Binder swaps at the surface of a DUF4307 domain

A phenylalanine on a loop of the target is the landmark of this site, and all three helices of the starting minibinder reach it. The target is a DUF4307 domain-containing protein from Actinomycetota, and the site also spans its helices and strands. Every structure and every effect on binding described here comes from computation, not experiment.

Target sequence: MKRRVSESDAYLIARYGKHHRTAARWKIPAAIVALIGIPWLLWSAGYHSQPPIRHELLAFKVIDPTKIEITYLLERNVSGLEVICTLVARDFEKNVVGEVTDEFEANDAPSSQSQTRTIPTRIRAVNADVIGCDSR

Starting binder: QEEERRRREEEERLREEMEIVIRAAEELMNLIEAFYYYYGEGFSPEEAAERAFAIYNRTMAQYTNPAMRRLARINYDNALDIMRAIAAA

The predicted pose of the binder on its target:
Amino acid sequence: MKRRVSESDAYLIARYGKHHRTAARWKIPAAIVALIGIPWLLWSAGYHSQPPIRHELLAFKVIDPTKIEITYLLERNVSGLEVICTLVARDFEKNVVGEVTDEFEANDAPSSQSQTRTIPTRIRAVNADVIGCDSR
Amino acid sequence: QEEERRRREEEERLREEMEIVIRAAEELMNLIEAFYYYYGEGFSPEEAAERAFAIYNRTMAQYTNPAMRRLARINYDNALDIMRAIAAA
């Protein structure tokens, strides 16, 4: 017996094969969200600064009901910064259900690095985020 | 002549920025559609969100543009709010 189709493959096939005609109903609410969301995104994208420390969420993955894995980017634009990053996991209701701190030794040169960390949670999380990175 | 060249370059930058925003908005809509699909299949809101985010994360990993990555982060928050509204209805 051979099985070659994963669950995500089945979803993608169903999505692309069946929803073309009925998706028009969702295009109207989606257009409304886009009309509000795009100006807000443009404002956010235009907001910029050049701090010595920058962080960026790259991805997260729920491992099990008590663990979520986060991958984030840490940029240090100057050398000699000892950095502490605070990572949180939130549930569907946006409550913090897990929190960890990552510490980074002082860098020798300006750097950009990705970090993957597992956040233990008290209940199932749906997302994770980097709420801040600061130097000491 | 020099002013015309600067004006064209500015317009091209604005088009590029708009394309990124439009693409990010499309990915937000795809994320919400994935949630709705799993929620309609009978998954709990938490499981539907988890699966929808997993697909979104794989898709967004293909983008290396910093602006696109910044918008993807904003999309996570917006999507969760929309998902909560869908589940409450």
């Amino acid at each position: 017996m051979k099985r070659r189709v994963s669950e995500s493959d089945a979803y993608l096939i169903a999505r692309y094969g069946k929803h073309h005609r009925t998706a028009a109903r969702w295009k109207i609410p989606a257009a409304i969200v886009a009309l509000i969301g795009i100006p807000w995104l443009l404002w956010s994208a235009g907001y910029h600064s050049q701090p010595p420390i920058r962080h960026e969420l790259l991805a997260f993955k729920v491992i099990d009901p008590t663990k979520i894995e986060i991958t984030y980017l840490l940029e240090r634009n100057v050398s000699g910064l000892e950095v502490i990053c605070t990572l949180v996991a939130r549930d569907f209701e946006k409550n913090v259900v897990g929190e960890v701190t990552d510490e980074f030794e002082a860098n020798d040169a300006p750097s950009s690095q990705s970090q993957t960390r597992t956040i233990p949670t008290r209940i199932r999380a749906v997302n994770a985020d980097v709420i801040g990175c600061d130097s000491r | 002549q020099e002013e015309e060249r600067r004006r064209r370059e500015e317009e091209e930058r604005l088009r590029e920025e708009m394309e990124i925003v439009i693409r990010a908005a499309e990915e937000l809509m795809n994320l919400i559609e994935a949630f709705y699909y799993y929620y309609g299949e009978g998954f709990s809101p938490e499981e539907a969100a988890e699966r929808a985010f997993a697909i979104y994360n794989r898709t967004m990993a293909q983008y290396t543009n910093p602006a696109m990555r910044r918008l993807a982060r904003i999309n996570y928050d917006n999507a969760l709010d929309i998902m909560r509204a869908i589940a409450a209805a």

Swaps are always in the binder, and each mutant is made from, and compared with, the best design so far.

Mutant 1. Isoleucine goes in place of Leu80, which rests against target Phe92, Lys94 and Val126 from helix 3. The mutant comes out behind in the prediction and is dropped. No reliable pose emerges, so its contacts are unknown, but this spot may be sensitive to side-chain shape.

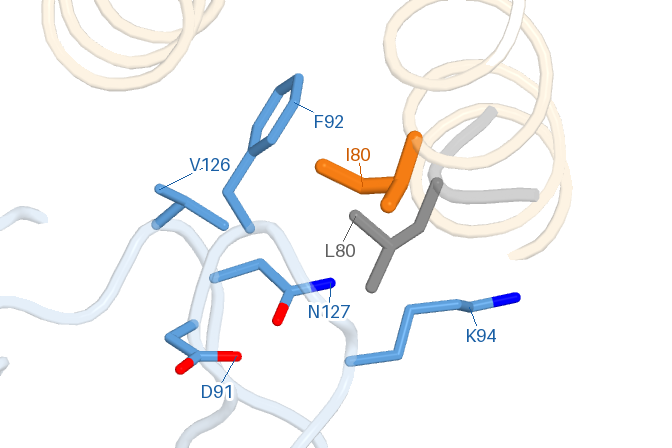
Isoleucine in place of Leu80, near target Phe92, Lys94 and Val126, with the old side chain gray, the new one orange and target residues blue. Dashes in these pictures mark polar contacts in a single prediction; the discussion ignores those that don't recur across predictions.

Mutant 2. Helix 2 takes leucine in place of Asn57, which hydrogen-bonds to the backbone of target Phe60, and alanine in place of Thr59, which has no lasting contact. Predicted affinity increases greatly, and both swaps are kept. The leucine lies along target Leu57, Leu58, Ala59 and Phe60, while the alanine makes no steady contact. The pose shifts, bringing binder Phe53 and Tyr76 against target Asn127 and giving Tyr76 a hydrogen bond to the Ala128 backbone. Covering this nonpolar strand probably outweighs the lost asparagine bond, though the swaps are not separated here.

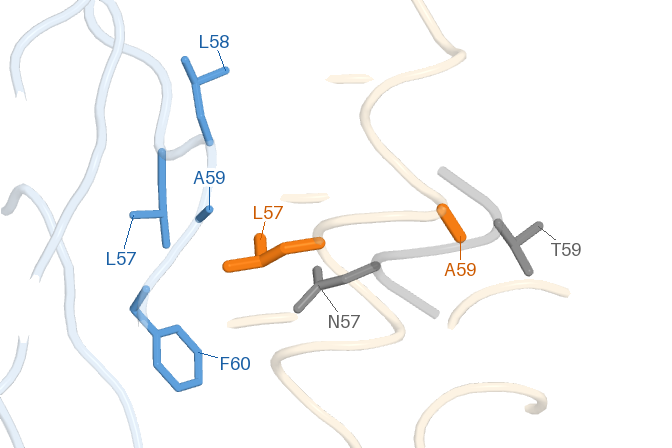
Leucine in place of Asn57 and alanine in place of Thr59, with target Leu57, Leu58, Ala59 and Phe60.

Mutant 3. Glutamine goes in place of Ala89, the C-terminal residue, which has no regular partner on the target. This mutant comes out ahead in the prediction and is carried forward. The glutamine finds no partner either, so contacts do not explain the gain.

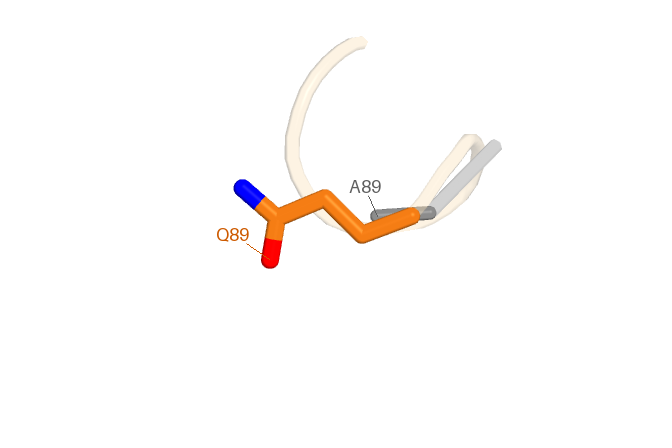
Glutamine in place of Ala89, with no target residue near enough to draw.

Mutant 4. The N-terminus takes histidine in place of Gln1, which makes no steady contact. Predicted affinity is essentially unchanged, and the glutamine stays. Histidine is likewise uninvolved in the interface.

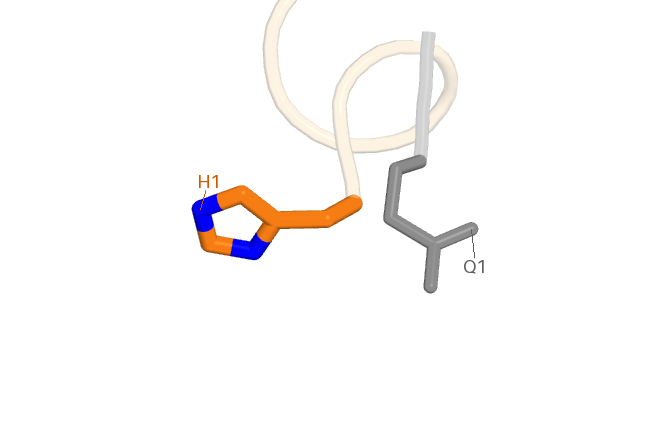
Histidine in place of Gln1, with no target residue in range.

Mutant 5. Glutamate in place of the free Gln1 accompanies asparagine in place of binder Leu57, which covers the target strand from Leu57 to Phe60. The pair comes out far behind in the prediction and is dropped. Asparagine regains its bond to the target Phe60 backbone, but the pose shifts and binder Phe53 and Tyr76 lose the contacts gained in mutant 2. Since Ala59 remains in the binder and the glutamate has no steady partner, losing the leucine is the likely cause.

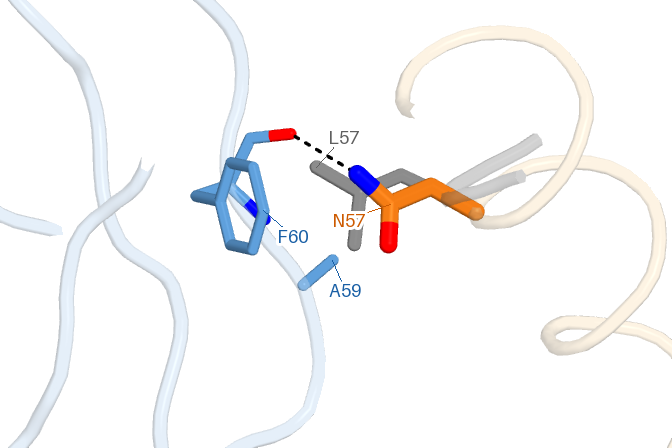
Asparagine in place of binder Leu57, beside target Ala59 and Phe60.

Mutant 6. Helix 3 takes lysine in place of Arg73, which forms a salt bridge with target Asp129. Predicted affinity increases, making this the best design so far. Lysine keeps the bridge, while binder Met18 gains contact with target Ile38, and binder Arg84 with target Lys94. The slimmer cation may fit better beside the aspartate.

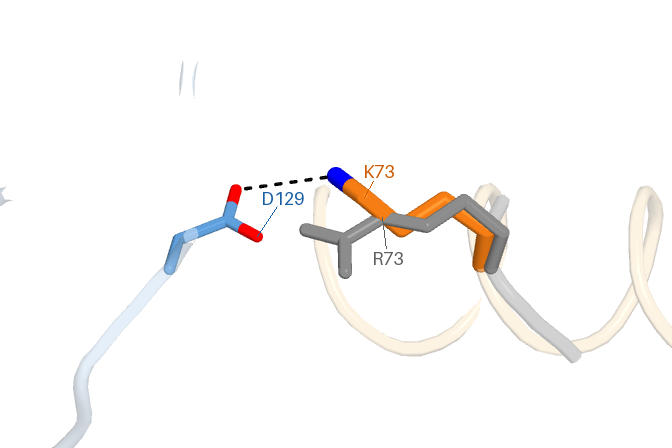
Lysine in place of Arg73, with target Asp129.

Mutant 7. Lysine in place of Glu46 is paired with leucine in place of Tyr76. The glutamate touches target Phe92 and Val126, and the tyrosine meets target Leu57, Phe60 and Asn127 while bonding to the Ala128 backbone. Predicted affinity decreases sharply, and neither swap is kept. Lysine retains only Phe92, and leucine only Phe60. The lost tyrosine contacts or the reversed charge near target Arg124 could be responsible, or both.

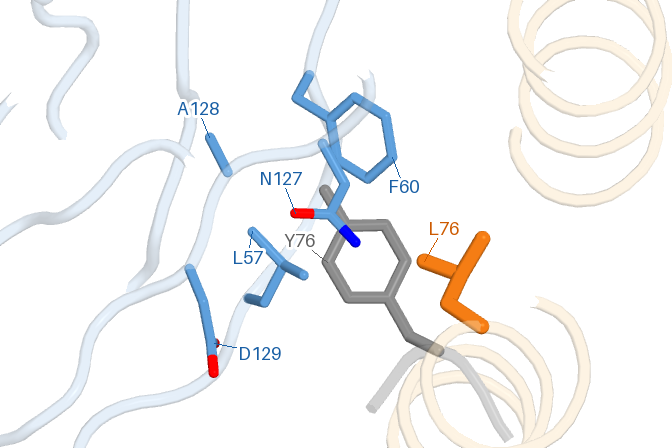
Leucine in place of Tyr76, with target Leu57, Phe60, Asn127 and Ala128.

Mutant 8. Valine goes in place of Glu50, a helix 2 residue that lies against target Val62 and Val126 and pairs with Arg124. In the prediction the mutant comes out far behind, so the glutamate stays. Valine still touches both target valines but cannot form the salt bridge, which suggests that the charge matters even among nonpolar neighbors.

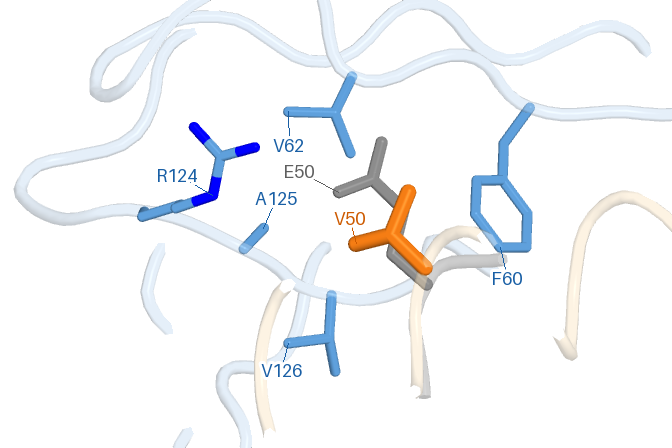
Valine in place of Glu50, with target Val62, Arg124 and Val126.

Mutant 9. This mutant has tryptophan in place of Leu80, the residue nestled among target Phe92, Lys94 and Val126. A large decrease in predicted affinity follows, and the leucine stays. Tryptophan reaches target Arg90 and Asn127 and bonds to the Phe92 backbone, yet loses Val126. Together with the isoleucine result, this suggests a space that suits leucine's shape, where added bulk and contacts do not compensate for a poorer fit.

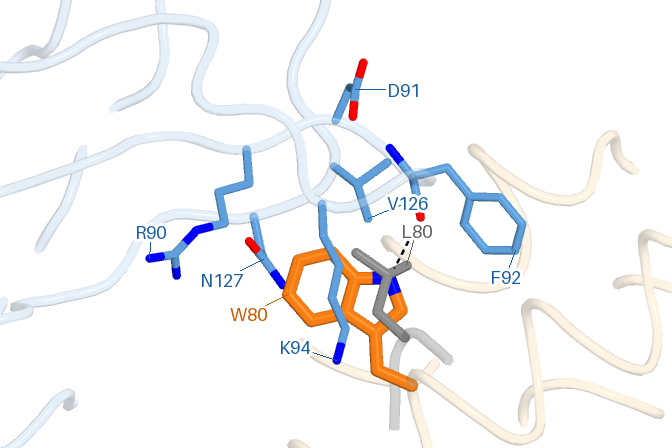
Tryptophan in place of Leu80, with target Arg90, Phe92, Lys94, Val126 and Asn127.

Mutant 10. Isoleucine goes in place of Glu46, which leans on target Phe92 and Val126. The mutant comes out far behind in the prediction and is discarded. Its pose is too uncertain to interpret. Both replacements tried here remove a negative charge near target Arg124, a possible explanation, although Glu46 shows no salt bridge to it.

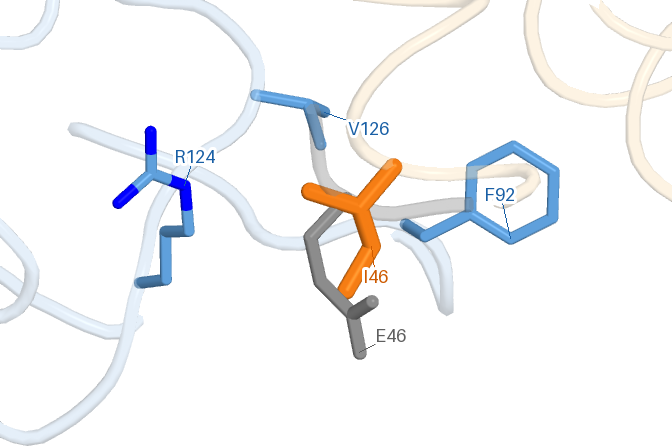
Isoleucine in place of Glu46, near target Phe92, Arg124 and Val126.

Mutant 11. Helix 1 takes isoleucine in place of Ala25, which touches target Ala30 and Val33, and isoleucine in place of Glu33, which pairs with target Arg15. Predicted affinity stays about level, and the swaps are not adopted. The pose shifts, and neither isoleucine holds a steady contact. The Arg15 bridge seems dispensable, unless the swaps offset each other.

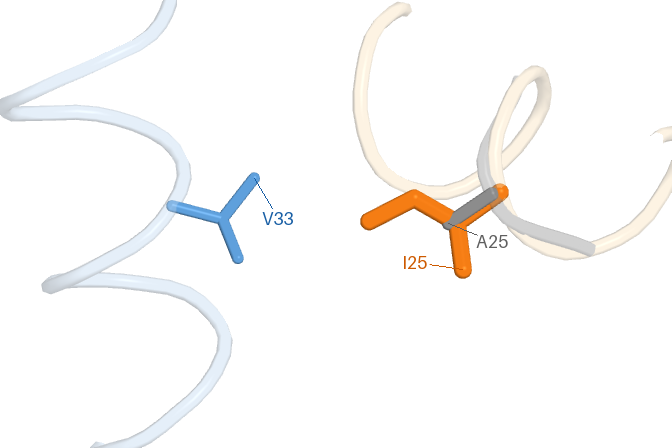
Isoleucine in place of Ala25, with target Val33.

Mutant 12. Aspartate goes in place of Leu71, which sits against target Trp40 and Leu41 from helix 3. Predicted affinity decreases steeply, and the leucine is retained. The pose shifts, and aspartate touches only Leu41. A short, charged side chain is probably costly against this greasy face of the target helix.

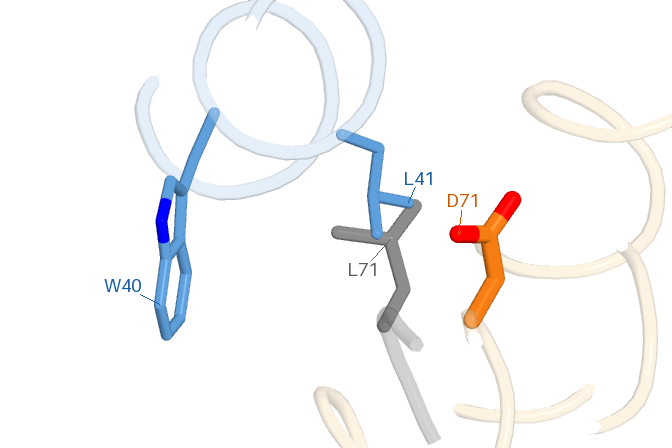
Aspartate in place of Leu71, with target Trp40 and Leu41.

Mutant 13. Asparagine in place of binder Leu57, which touches target Leu57, Ala59 and Phe60, comes with alanine in place of Lys73, the partner of target Asp129. The pair comes out far behind in the prediction and is dropped. Asparagine touches target Ala59 and bonds to the Phe60 backbone, while alanine only grazes target Leu57 and loses the salt bridge. The result echoes mutant 5, but the alanine's share cannot be separated.

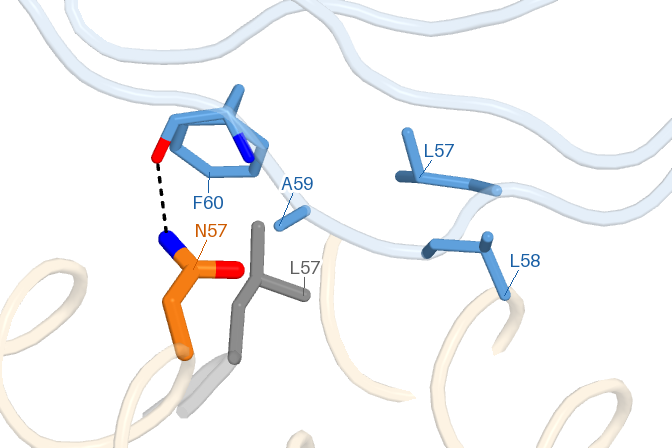
Asparagine in place of binder Leu57, along target Leu57, Leu58, Ala59 and Phe60.

Mutant 14. Leucine goes in place of Arg70, which only brushes target Ser44. The prediction shows no real change, so arginine stays. Leucine's contact is just as faint, suggesting that this position is too peripheral to profit from a nonpolar side chain.

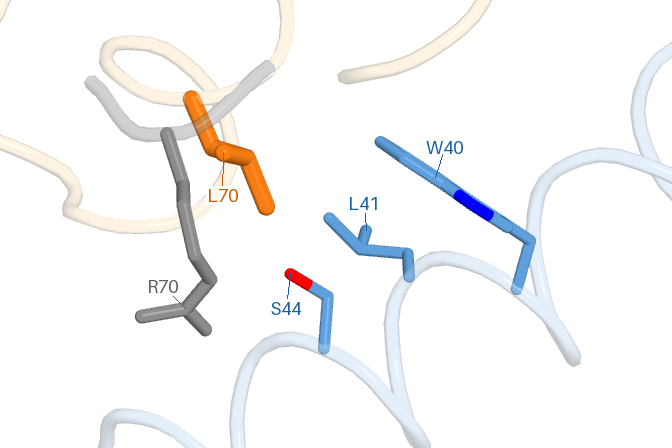
Leucine in place of Arg70, near target Trp40, Leu41 and Ser44.

Mutant 15. Helix 3 takes threonine in place of Tyr76, which spans target Leu57, Phe60 and Asn127 and bonds to the Ala128 backbone. Predicted affinity decreases, and the swap is discarded. The pose shifts, and threonine keeps only Phe60, as leucine did in mutant 7. Both probably lack the reach of tyrosine's ring and hydroxyl.

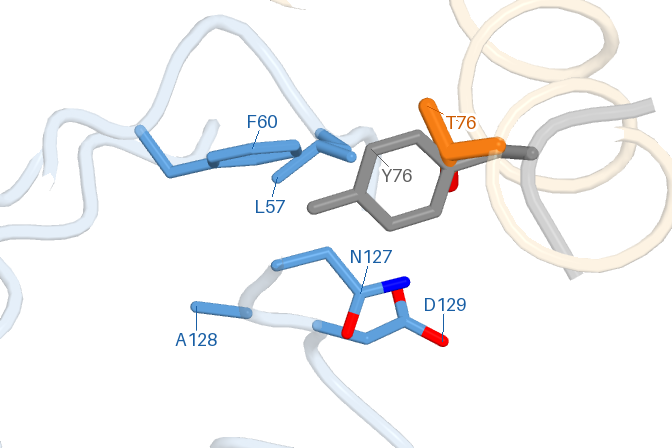
Threonine in place of Tyr76, with target Leu57, Phe60, Asn127 and Ala128.

Mutant 16. Phenylalanine goes in place of Tyr37, which rests on target Tyr11 from helix 1. The mutant comes out level in the prediction and is not carried forward. The ring contact survives, so the hydroxyl appears to add little here.

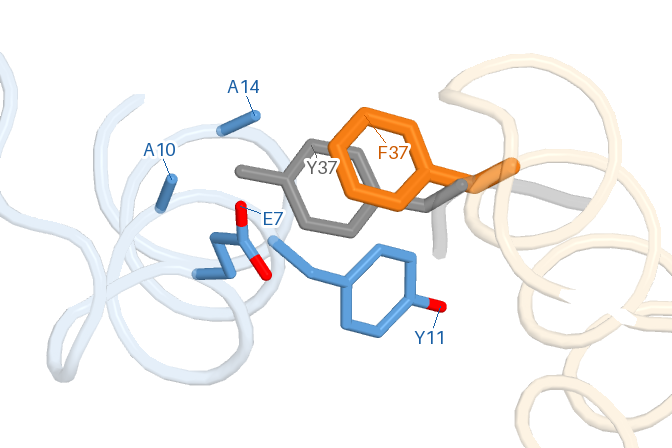
Phenylalanine in place of Tyr37, with target Glu7, Ala10 and Tyr11.

Mutant 17. Threonine in place of Lys73, which pairs with target Asp129, joins leucine in place of Ile74, which touches target Trp40. Predicted affinity decreases, and neither is kept. In a shifted pose, threonine touches target Leu57 and Asp129 without a salt bridge, and leucine meets target Leu41 instead of Trp40. The missing charge is a plausible cause, but either swap could contribute.

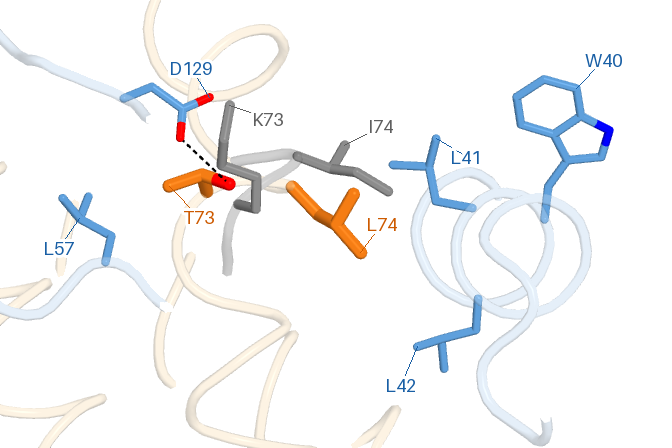
Threonine in place of Lys73 and leucine in place of Ile74, with target Trp40, Leu41, Leu57 and Asp129.

Mutant 18. Histidine goes in place of Asn30, which hydrogen-bonds to target Arg15 from helix 1. Predicted affinity holds about steady, and asparagine remains. The pose shifts and histidine has no lasting contact, again suggesting that bonds to Arg15 contribute little.

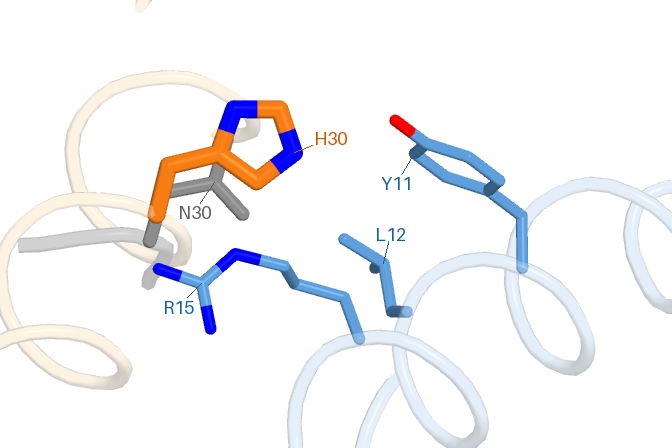
Histidine in place of Asn30, with target Tyr11, Leu12 and Arg15.

The best design overall is mutant 6, which carries Leu57, Ala59, Lys73 and Gln89. It comes out far ahead of the start in the prediction, with a confidently modelled interface.

Final binder: QEEERRRREEEERLREEMEIVIRAAEELMNLIEAFYYYYGEGFSPEEAAERAFAIYLRAMAQYTNPAMRRLAKINYDNALDIMRAIAAQ

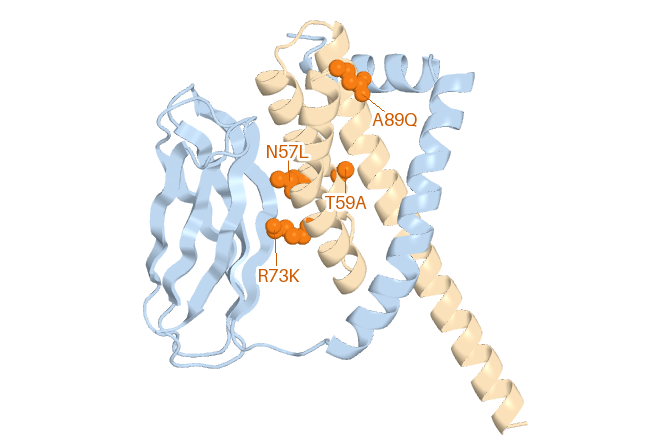
The final complex, with the target pale blue, the binder pale orange and side chains that differ from the start as orange spheres.

Against this target, the predictions favor an interface carried by binder helices 2 and 3. On the target's strands, they favor leucine at binder position 57 to cover the nonpolar stretch ending at Phe60, and tyrosine at 76 to reach across to the Ala128 backbone. Around target Phe92 and Val126, they favor leucine at binder position 80 and glutamate at 46. Against target Trp40 and Leu41, binder position 71 does better with leucine than with an acid.

The favored charge pairs are binder Glu50 with target Arg124, and binder Lys73 with target Asp129, where lysine outperforms arginine, although removing that charge is only tested alongside other swaps. Binder positions 1, 25, 30, 33, 37 and 70 tolerate the replacements tried with little predicted effect when the core is left intact, and the gain from Gln89 remains unexplained. The predictions argue against isoleucine or tryptophan at 80, shortening Tyr76, returning to asparagine at 57, and trading Glu46 or Glu50 for a branched nonpolar side chain.